Reshaping a Nanobody Interface on a Mycobacterial Ester Cyclase

The target is an ester cyclase from Mycobacteriaceae, and the sequence shown may be one domain of it. The binder is a nanobody, a single antibody domain that reaches its target mainly through three loops: CDR1, CDR2 and CDR3. Residues in both chains are numbered sequentially along the sequences shown.

Target sequence: MASTRAELEDLYRRYLNACNDHDIDRMSTFYSGAIRVNDSPMPPGAVAEQFAPIFAAFPDWRWEVRGLAIDGDLISLRFEVGGTHLGTFAGVPGTNRRVSIPEFTIYRVEDQLFADVWDLSDMTSLLAQISH

Starting nanobody sequence: QVQLVESGGGLVRTGGSLRLSCAASGSIASEFIVKWYRQAPGLQREWIATIYRKYPPEYASSVEGRFTGSRENEETVYLYLNNLEPEDTAVYYCEVFLALFQLSYWGQGTQVTVSS

Computed backbone of the complex, before any changes:
């Protein structure tokens, strides 16, 4: 049964809250067992666990929604994301700098779970901001 | 700047074992997902293993049961190659993924040669 727009908005709000709480276990409950990330299959627990290095290095990392569009079973997000560089990330010890980068994500929803995630964030800019 | 070094290759007889290492500057390999690939002469690069941070490794069917990946310390990810066959002869590469597969870094590879 296809989800309504309101159901998709609620699903995403609950997921975003888990992300901004840095709750990796709760984030994983939103992923389909057959989830693909950027077209590559990956176990849900492993998908969620990939966030651990960012949360450790930037304890205040936060997704700020700048745009949201829903069309059919797709949820499209434009974010501003960032935090304070307090821990080691990509081999760079904490610099105390604030960083901010854009991120775009498209989710395909099936049975109230994310079945595909297409994500692009400006990690090149992030690395530049902490590498001065 | 992230730099990767694979090591541990060499010449070994059929049935032998080797331990490959993937080390990155600043403990980067231990923080992120590491994938192992190999490329035999004249063939396409083949995925053989994915070593997650806190999730069990995944292996290609061609090596499952013989190869084991592990994170034994903060700096290095290992790939243990056991019961090697001549068909395992290849250059072995590690790839380190930063944040959800958006950026990755590759090493230059380490040669494994298995003699009859």
């Amino acid at each position: 049964m296809a989800s309504t727009r309101a159901e998709l908005e609620d699903l995403y709000r609950r997921y975003l809250n888990a992300c901004n709480d840095h709750d990796i276990d709760r984030m994983s409950t939103f992923y389909s067992g057959a989830i693909r990330v950027n077209d590559s299959p990956m176990p849900p627990g492993a998908v969620a666990e990939q966030f651990a290095p960012i949360f450790a290095a930037f304890p205040d990392w936060r997704w700020e929604v700048r745009g949201l569009a829903i069309d059919g079973d797709l949820i499209s997000l434009r974010f501003e994301v960032g935090g304070t560089h307090l821990g080691t990330f990509a081999g760079v010890p904490g610099t105390n700098r604030r960083v901010s980068i854009p991120e775009f994500t498209i989710y395909r929803v099936e049975d109230q779970l994310f079945a595909d995630v297409w994500d692009l964030s400006d990690m090149t800019s992030l690395l530049a901001q902490i590498s001065h | 700047q992230v730099q990767l070094v694979e090591s541990g290759g060499g010449l070994v007889r059929t049935g032998g074992s080797l331990r490959l290492s993937c080390a990155a500057s600043g403990s980067i390999a231990s923080e992120f997902i590491v994938k192992w690939y190999r490329q035999a002469p004249g063939l396409q690069r083949e995925w053989i293993a994915t070593i997650y941070r806190k999730y069990p490794p995944e292996y290609a069917s061609s090596v499952e049961g013989r190869f084991t990946g592990s994170r034994e310390n903060e700096e290095t990810v290992y790939l243990y190659l056991n019961n090697l066959e001549p068909e395992d002869t290849a250059v072995y590469y590690c790839e380190v993924f930063l944040a959800l597969f958006q950026l990755s870094y590759w090493g230059q590879g380490t040669q494994v040669t298995v003699s009859s």

The site on the target is mostly greasy, with a few polar and charged features. Helices supply G45, A46, E49, Q50, F51, P53, I54 and A56, with M123 and L127 further along the chain. Strands supply V117, D119, L120 and S121, while loops add V37, N38, M42, P43 and the stretch from T88 to V92. In the starting model, CDR1 of the nanobody lies near the target's P53, F89 and A90. CDR2 covers P43 and A46 and places R53 in a salt bridge with the target's E49. CDR3 sets hydrophobic side chains against Q50, F51 and M123.

The structures and outcomes below are all computed by prediction models, and none has been tested by experiment. Each variant is compared with the parent sequence, meaning the best design up to that point. A variant that is predicted to do better becomes the new parent.

1. The first variant carries G26Y and L103I, in CDR1 and CDR3, and R53E in CDR2. In the parent sequence, G26 lies lightly against the target's G91, L103 rests on M123, and R53 contacts E49 and P53 while holding its salt bridge to E49. Together the edits are predicted to impair binding severely, so the parent sequence stays. The model does not settle on a reliable placement for this variant, so no new contacts can be read. One likely contributor is charge: R53E sets a negative side chain where a positive one had faced the target's acidic E49. The variant cannot separate that effect from the other two edits.

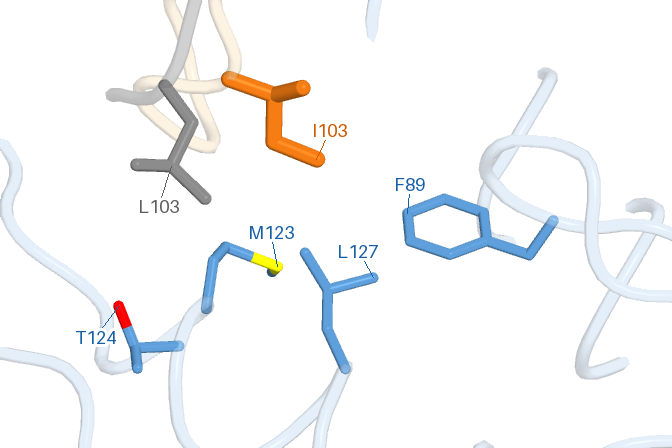
Close-up of the L103I edit, with the old side chain in gray, the new one in orange and the target's F89, M123, T124 and L127 in blue. Only one of the repeated predictions is pictured each time, with dashes for its possible hydrogen bonds; the description keeps to bonds found in a majority of the models.

2. The next variant makes one edit, E31R, in CDR1. The parent's E31 has only light contact with the target, spread over P53 and the stretch from T88 to G91. The edit is expected to reduce affinity, and the parent sequence is kept. R31 now rests on the target's P53, and the nanobody's V2, L98 and A99 gain contacts with A90 and Q50. However, the nanobody's R53 loses both its salt bridge to E49 and its contact with P53, and E58 leaves P43. A second positive charge close to R53 may be unwelcome here, though the contacts do not prove it.

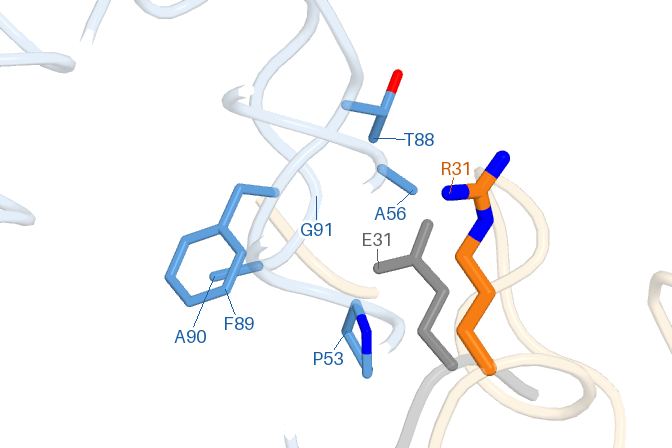
Close-up of the E31R edit, with the target's P53, A56, T88, F89, A90 and G91.

3. Here the edit is Y105W, near the end of CDR3, where Y105 just grazes the target's L127. The modelled interface is essentially unchanged, so the parent sequence stays in place. W105 makes equally light contact with L127 and also reaches A90. Elsewhere, the nanobody's F101 trades M42 for M123, and E58 lets go of P43. Swapping one large aromatic ring for another at the edge of the interface probably changes too little to matter.

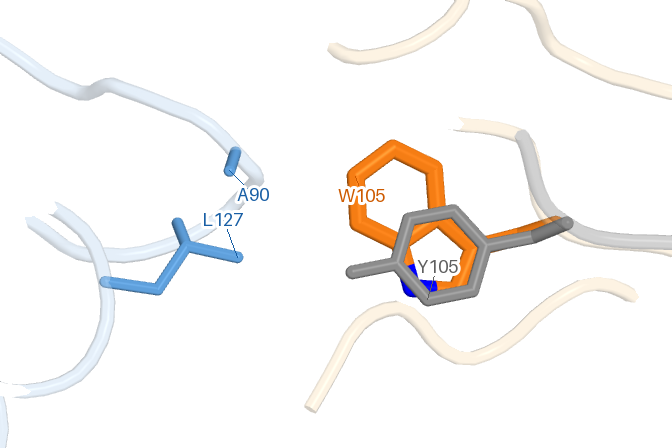
Close-up of the Y105W edit, with the target's A90 and L127.

4. This variant combines F32W in CDR1 with R53P in CDR2. The parent's F32 contacts the target's P53 and F89, while R53 contacts E49 and P53 and forms the salt bridge with E49. The pair is predicted to improve binding, and this variant becomes the parent sequence. W32 stays on the target's P53, whereas the nanobody's new P53 has no steady contact with the target. The whole pose shifts: V2 now reaches A90, L98 reaches Q50 and P53, and F101 leaves M42. Tryptophan offers a larger aromatic surface than phenylalanine, which may help against this greasy patch, but the two edits are not separated. What the result does show is that the salt bridge to E49 is not essential to a better prediction.

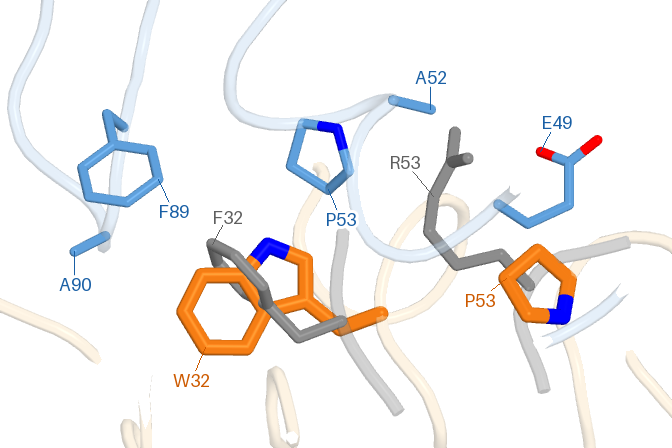
Close-up of the F32W and R53P edits, with the target's E49, A52, P53, F89 and A90.

5. Two neighbouring CDR1 residues change next: I28V and A29L. I28 lies on the target's A90, and A29 has no steady contact. The prediction is level with the parent sequence, which is retained. V28 keeps only a light touch on A90, and L29 still meets nothing on the target. Valine is a slightly smaller hydrophobic residue than isoleucine, so a small effect at position 28 is plausible.

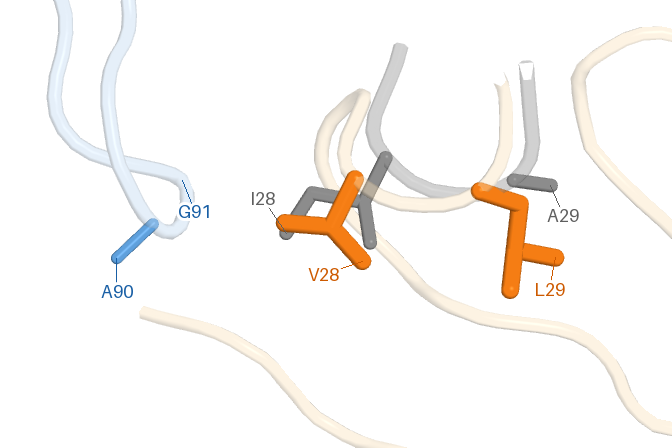
Close-up of the I28V and A29L edits, with the target's A90 and G91.

6. One residue in each CDR changes in this variant: E31R, Y55N and A99P. In the current parent, E31 contacts the target's P53, Y55 contacts P43, and the backbone of A99 hydrogen-bonds to Q50. The modelled interface improves, and all three edits are carried forward. R31 keeps the contact with P53. The side chain of N55 keeps P43 and adds a hydrogen bond to the backbone of the target's A46. P99 lies against M42 and Q50, and its backbone now hydrogen-bonds to N38. Nearby, L100 gives up its packing on Q50 but gains V117 and D119, while F101 gains Q50. The polar side chain of N55 may well contribute through its new hydrogen bond, although the variant does not show which edit matters most.

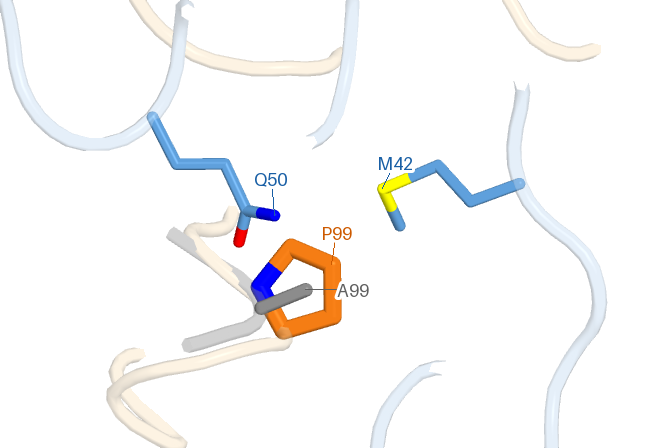
Close-up of the A99P edit, with the target's M42 and Q50.

7. The single edit F97S falls at the start of CDR3, where F97 has no steady contact with the target. It is expected to enhance affinity, and the variant becomes the parent sequence. S97 does not touch the target either, and two contacts made by other residues disappear: R31 with P53, and P99 with Q50. The contacts therefore do not explain the gain. An indirect effect is possible, with a small polar residue suiting this part of the nanobody better than a large greasy one.

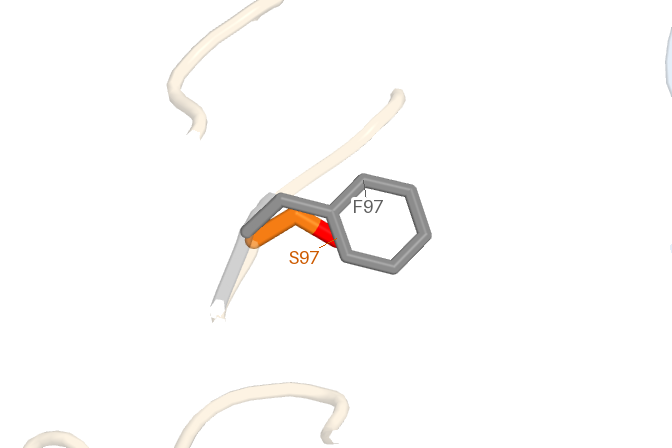
Close-up of the F97S edit, where no target residue is close enough to be drawn.

8. This variant brings together I33V, N55Y and L100I. I33 lies on the target's M42 and Q50. N55 contacts P43 and hydrogen-bonds to the backbone of A46. L100 nestles among V37, F51, V117 and D119, with backbone hydrogen bonds to N38 and Q50. The combination is expected to hurt, and the parent sequence stands. V33 loses steady contact, Y55 moves to G45 and A46 without the hydrogen bond, and I100 loses V117 and the bond to N38 while packing against Q50. The shorter valine may simply not fill the space that isoleucine did, but the three edits share the result.

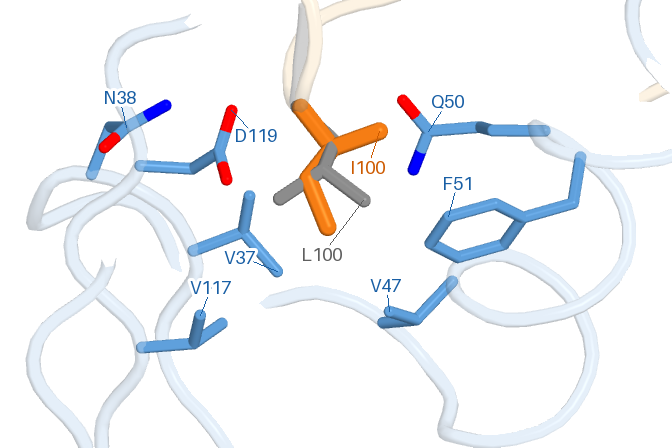
Close-up of the L100I edit, with the target's V37, N38, V47, Q50, F51, V117 and D119.

9. Three hydrophobic positions change here, through I33P, L98V and L103F. I33 contacts the target's M42 and Q50, L98 contacts Q50 and P53, and L103 contacts F89 and M123. Binding is predicted to be much weaker, so the parent sequence is unchanged. P33 has no steady contact and V98 keeps only Q50, while F103 holds both of its partners. The nanobody's F101 also loses Q50 and F51. Gains by R31, W32 and E58 do not make up the difference in the prediction. Less hydrophobic contact from positions 33 and 98 is a reasonable suspect, though no single edit can be blamed.

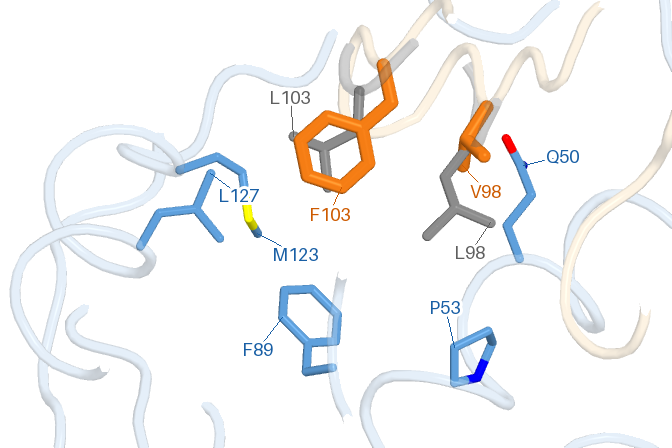
Close-up of the L103F and L98V edits, with the target's Q50, P53, F89, M123 and L127.

10. N55Y returns in this variant, this time with P99E. N55 contacts the target's P43 and hydrogen-bonds to the A46 backbone, while P99 lies on M42 with a backbone hydrogen bond to N38. The pair is predicted to impair binding, and the parent sequence remains. Y55 again shifts to G45 and A46 and loses the hydrogen bond. E99 keeps its contact with M42 and its backbone bond to N38, and adds another to Q50. A negative charge beside greasy M42 may be a poor match, but the loss at position 55 could matter as much.

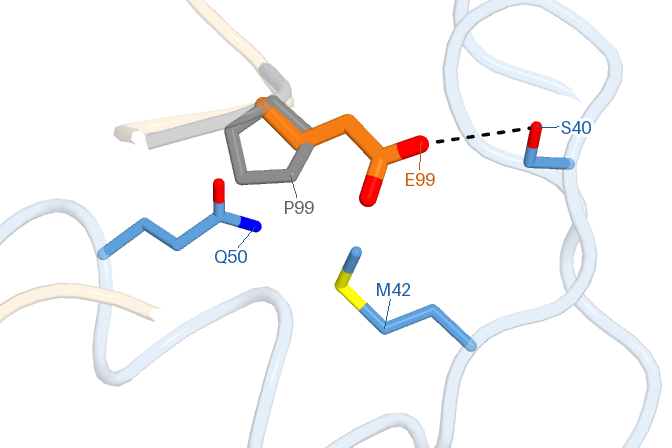
Close-up of the P99E edit, with the target's S40, M42 and Q50.

11. The edits here are I33T in CDR1 and P53K in CDR2. I33 sits against the target's M42 and Q50, and the nanobody's P53 has no steady contact. The modelled interface deteriorates, leaving the parent sequence as it was. T33 loses both partners, and K53 only brushes against E49. Threonine is smaller and more polar than isoleucine, which may suit the spot near M42 less well. A positive charge near E49 does not rescue the variant.

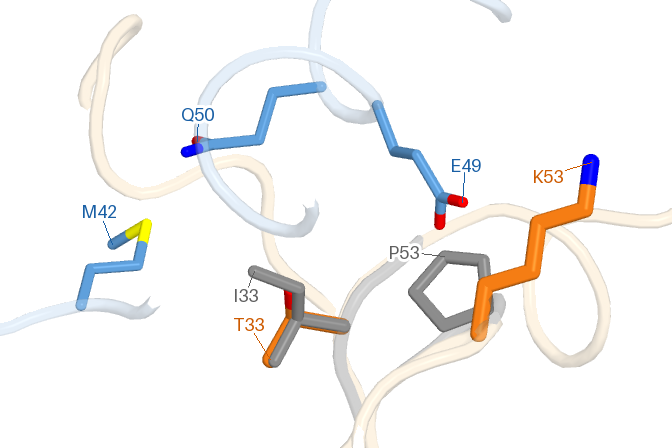
Close-up of the I33T and P53K edits, with the target's M42, E49 and Q50.

12. This variant tests close relatives of three parent residues: R31K, W32F and P99A. R31 has light contact with the target's P53 and A56, W32 lies on P53 and A90, and P99 contacts M42 and bonds to N38 through its backbone. Affinity is expected to fall, and the parent sequence is kept. K31 rests on P53, but F32 loses A90. A99 loses both M42 and N38, and its backbone bonds to Q50 instead. The smaller side chains at positions 32 and 99 probably offer less surface to the target, though the variant does not isolate either one.

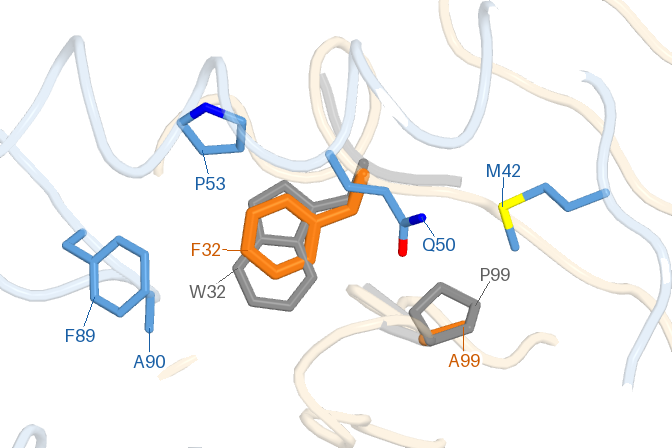
Close-up of the P99A and W32F edits, with the target's M42, Q50, P53, F89 and A90.

13. Three CDR3 leucines are replaced together, by L98A, L100R and L103R. L98 contacts the target's Q50 and P53. L100 contacts V37, F51, V117 and D119, with backbone bonds to N38 and Q50. L103 contacts F89 and M123. The set is predicted to damage binding badly, and the parent sequence holds. A98 keeps only Q50, and R103 has just a light touch on L127. R100 forms salt bridges with the target's E103 and D119, but loses V117 and the bond to N38. Putting charge and bulk into a largely hydrophobic area is a likely cost, even where an acidic partner is available.

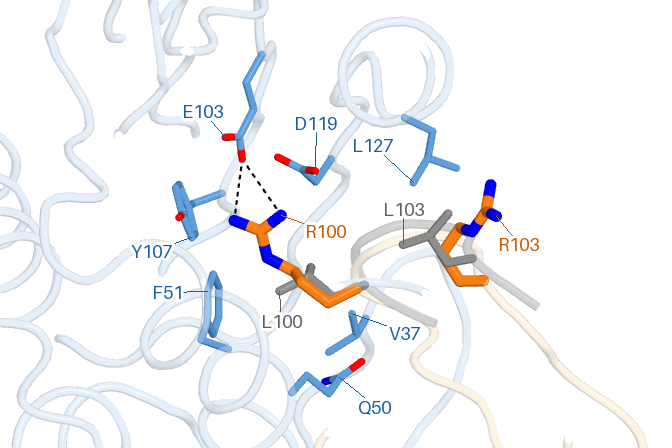
Close-up of the L100R and L103R edits, with the target's V37, Q50, F51, E103, Y107, D119 and L127.

14. A single CDR2 edit, Y52S, replaces a tyrosine that covers the target's P43 and A46. It is expected to reduce affinity, and the parent sequence stays. S52 makes no steady contact, and neighbouring N55 loses its hydrogen bond to the A46 backbone. Serine is probably too small to replace the broad aromatic surface of tyrosine, and here the effect belongs to one edit.

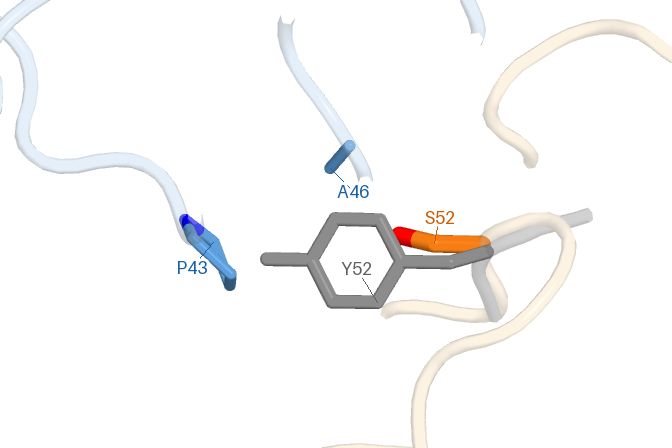
Close-up of the Y52S edit, with the target's P43 and A46.

15. The edit L100M exchanges one flexible hydrophobic side chain for another in CDR3. L100 contacts the target's V37, F51, V117 and D119, and its backbone bonds to N38 and Q50. The predicted affinity hardly moves, so the parent sequence is retained. M100 keeps all of those packing partners and adds Q50, but loses the backbone bond to N38. Similar size and greasiness probably explain why methionine is tolerated.

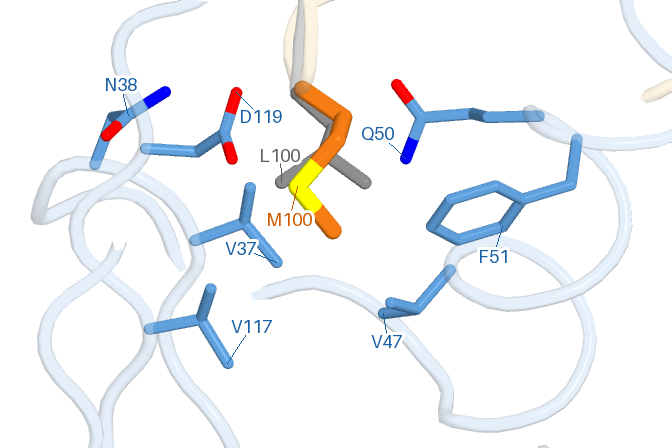
Close-up of the L100M edit, with the target's V37, N38, V47, Q50, F51, V117 and D119.

16. Y52V in CDR2 is paired with Q102L in CDR3. Y52 covers the target's P43 and A46, and the side chain of Q102 hydrogen-bonds to the backbone of D119. The modelled interface worsens, and the parent sequence is kept. V52 holds A46 but loses P43. L102 cannot replace the side-chain hydrogen bond and only skims N38, D119 and L120. Both losses fit the result, and the variant does not weigh one against the other.

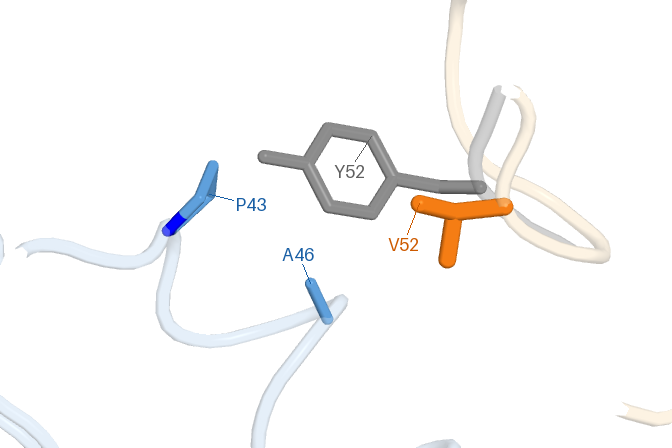
Close-up of the Y52V edit, with the target's P43 and A46.

17. In this variant, I33S is combined with Y105L. I33 lies on the target's M42 and Q50, while Y105 has light contact with A90 and L127. The pair is predicted to impair binding, and the parent sequence does not change. Neither S33 nor L105 has steady contact with the target. R31 regains P53 and N55 gains packing on A46, without compensating in the prediction. Serine is small and polar, so it is likely a weak substitute for isoleucine beside M42.

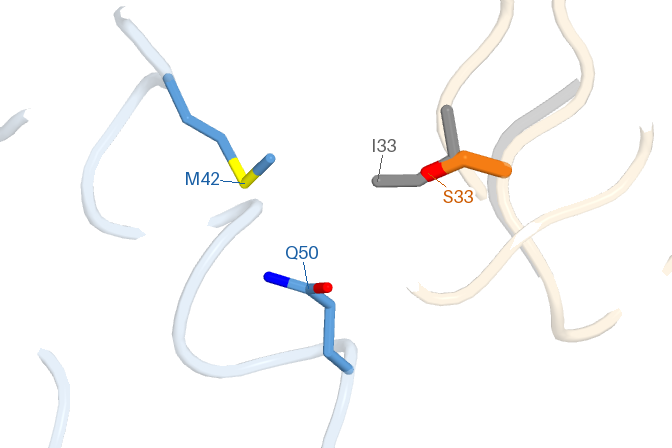
Close-up of the I33S edit, with the target's M42 and Q50.

18. The edits are Y52D in CDR2, with F101Y and Y105S in CDR3. Y52 covers the target's P43 and A46, F101 sits among Q50, F51, I54 and M123, and Y105 lightly meets A90 and L127. Predicted binding drops sharply, and the parent sequence remains. D52 has only slight contact with A46, and S105 has none with the target. Y101 keeps I54 and M123 and gains S121, but loses Q50 and F51. N55 also loses its hydrogen bond to A46. A small, charged aspartate is a likely poor stand-in for tyrosine at position 52, although the edits share the outcome.

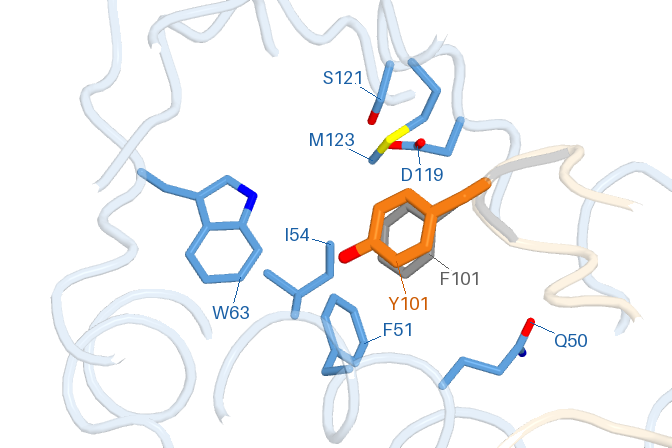
Close-up of the F101Y edit, with the target's Q50, F51, I54, W63, D119, S121 and M123.

The best design overall is the variant that introduced F97S. Relative to the start, it carries E31R, F32W, R53P, Y55N, F97S and A99P, and its predicted gain is large.

Final nanobody sequence: QVQLVESGGGLVRTGGSLRLSCAASGSIASRWIVKWYRQAPGLQREWIATIYPKNPPEYASSVEGRFTGSRENEETVYLYLNNLEPEDTAVYYCEVSLPLFQLSYWGQGTQVTVSS

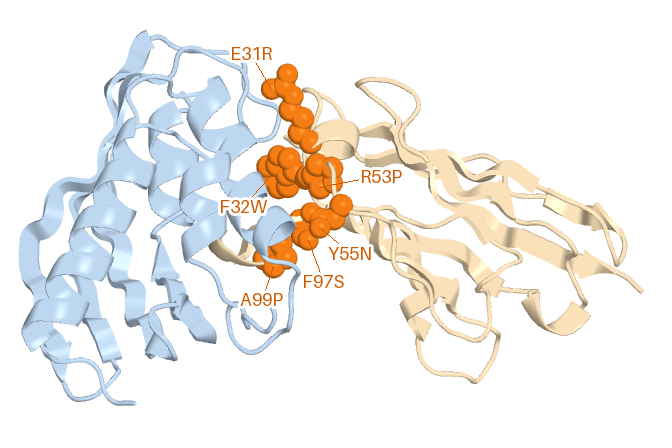
The whole final complex, with the target in pale blue, the nanobody in pale orange and the side chains that differ from the start as orange spheres.

What this target wants from a binder, according to the predictions, is a mainly hydrophobic surface with a few well-placed hydrogen bonds. In CDR2, position 52 favors a broad aromatic side chain over the target's P43 and A46: Y52S does worse alone, and valine and aspartate appear only in losing combinations. Beside it, N55 offers a side-chain hydrogen bond to the A46 backbone. Both variants that restore tyrosine there lose that bond and do worse, though always with other edits present.

In CDR1, I33 appears to suit the space near M42 and Q50. Valine, proline, threonine and serine all lose steady contact there, again in combinations. Position 32 seems to favor tryptophan over phenylalanine, with the same caution.

In CDR3, position 100 wants a flexible hydrophobic residue, leucine or methionine, among V37, F51 and V117. Leucines at 98 and 103, phenylalanine at 101, proline at 99 and glutamine at 102 are the safer choices, but their replacements were never tested alone. Position 97, away from the target, favors serine over phenylalanine for reasons the contacts do not show.

The main things to avoid are small or charged residues at position 52, polar ones at 33, and arginines in place of the CDR3 leucines. Chasing the target's acidic residues is no reliable route: the design improves after losing its salt bridge to E49, and new salt bridges from R100 do not save that variant. Context matters too. E31R is predicted to hurt in the starting design, yet it belongs to a winning combination once R53 has become proline.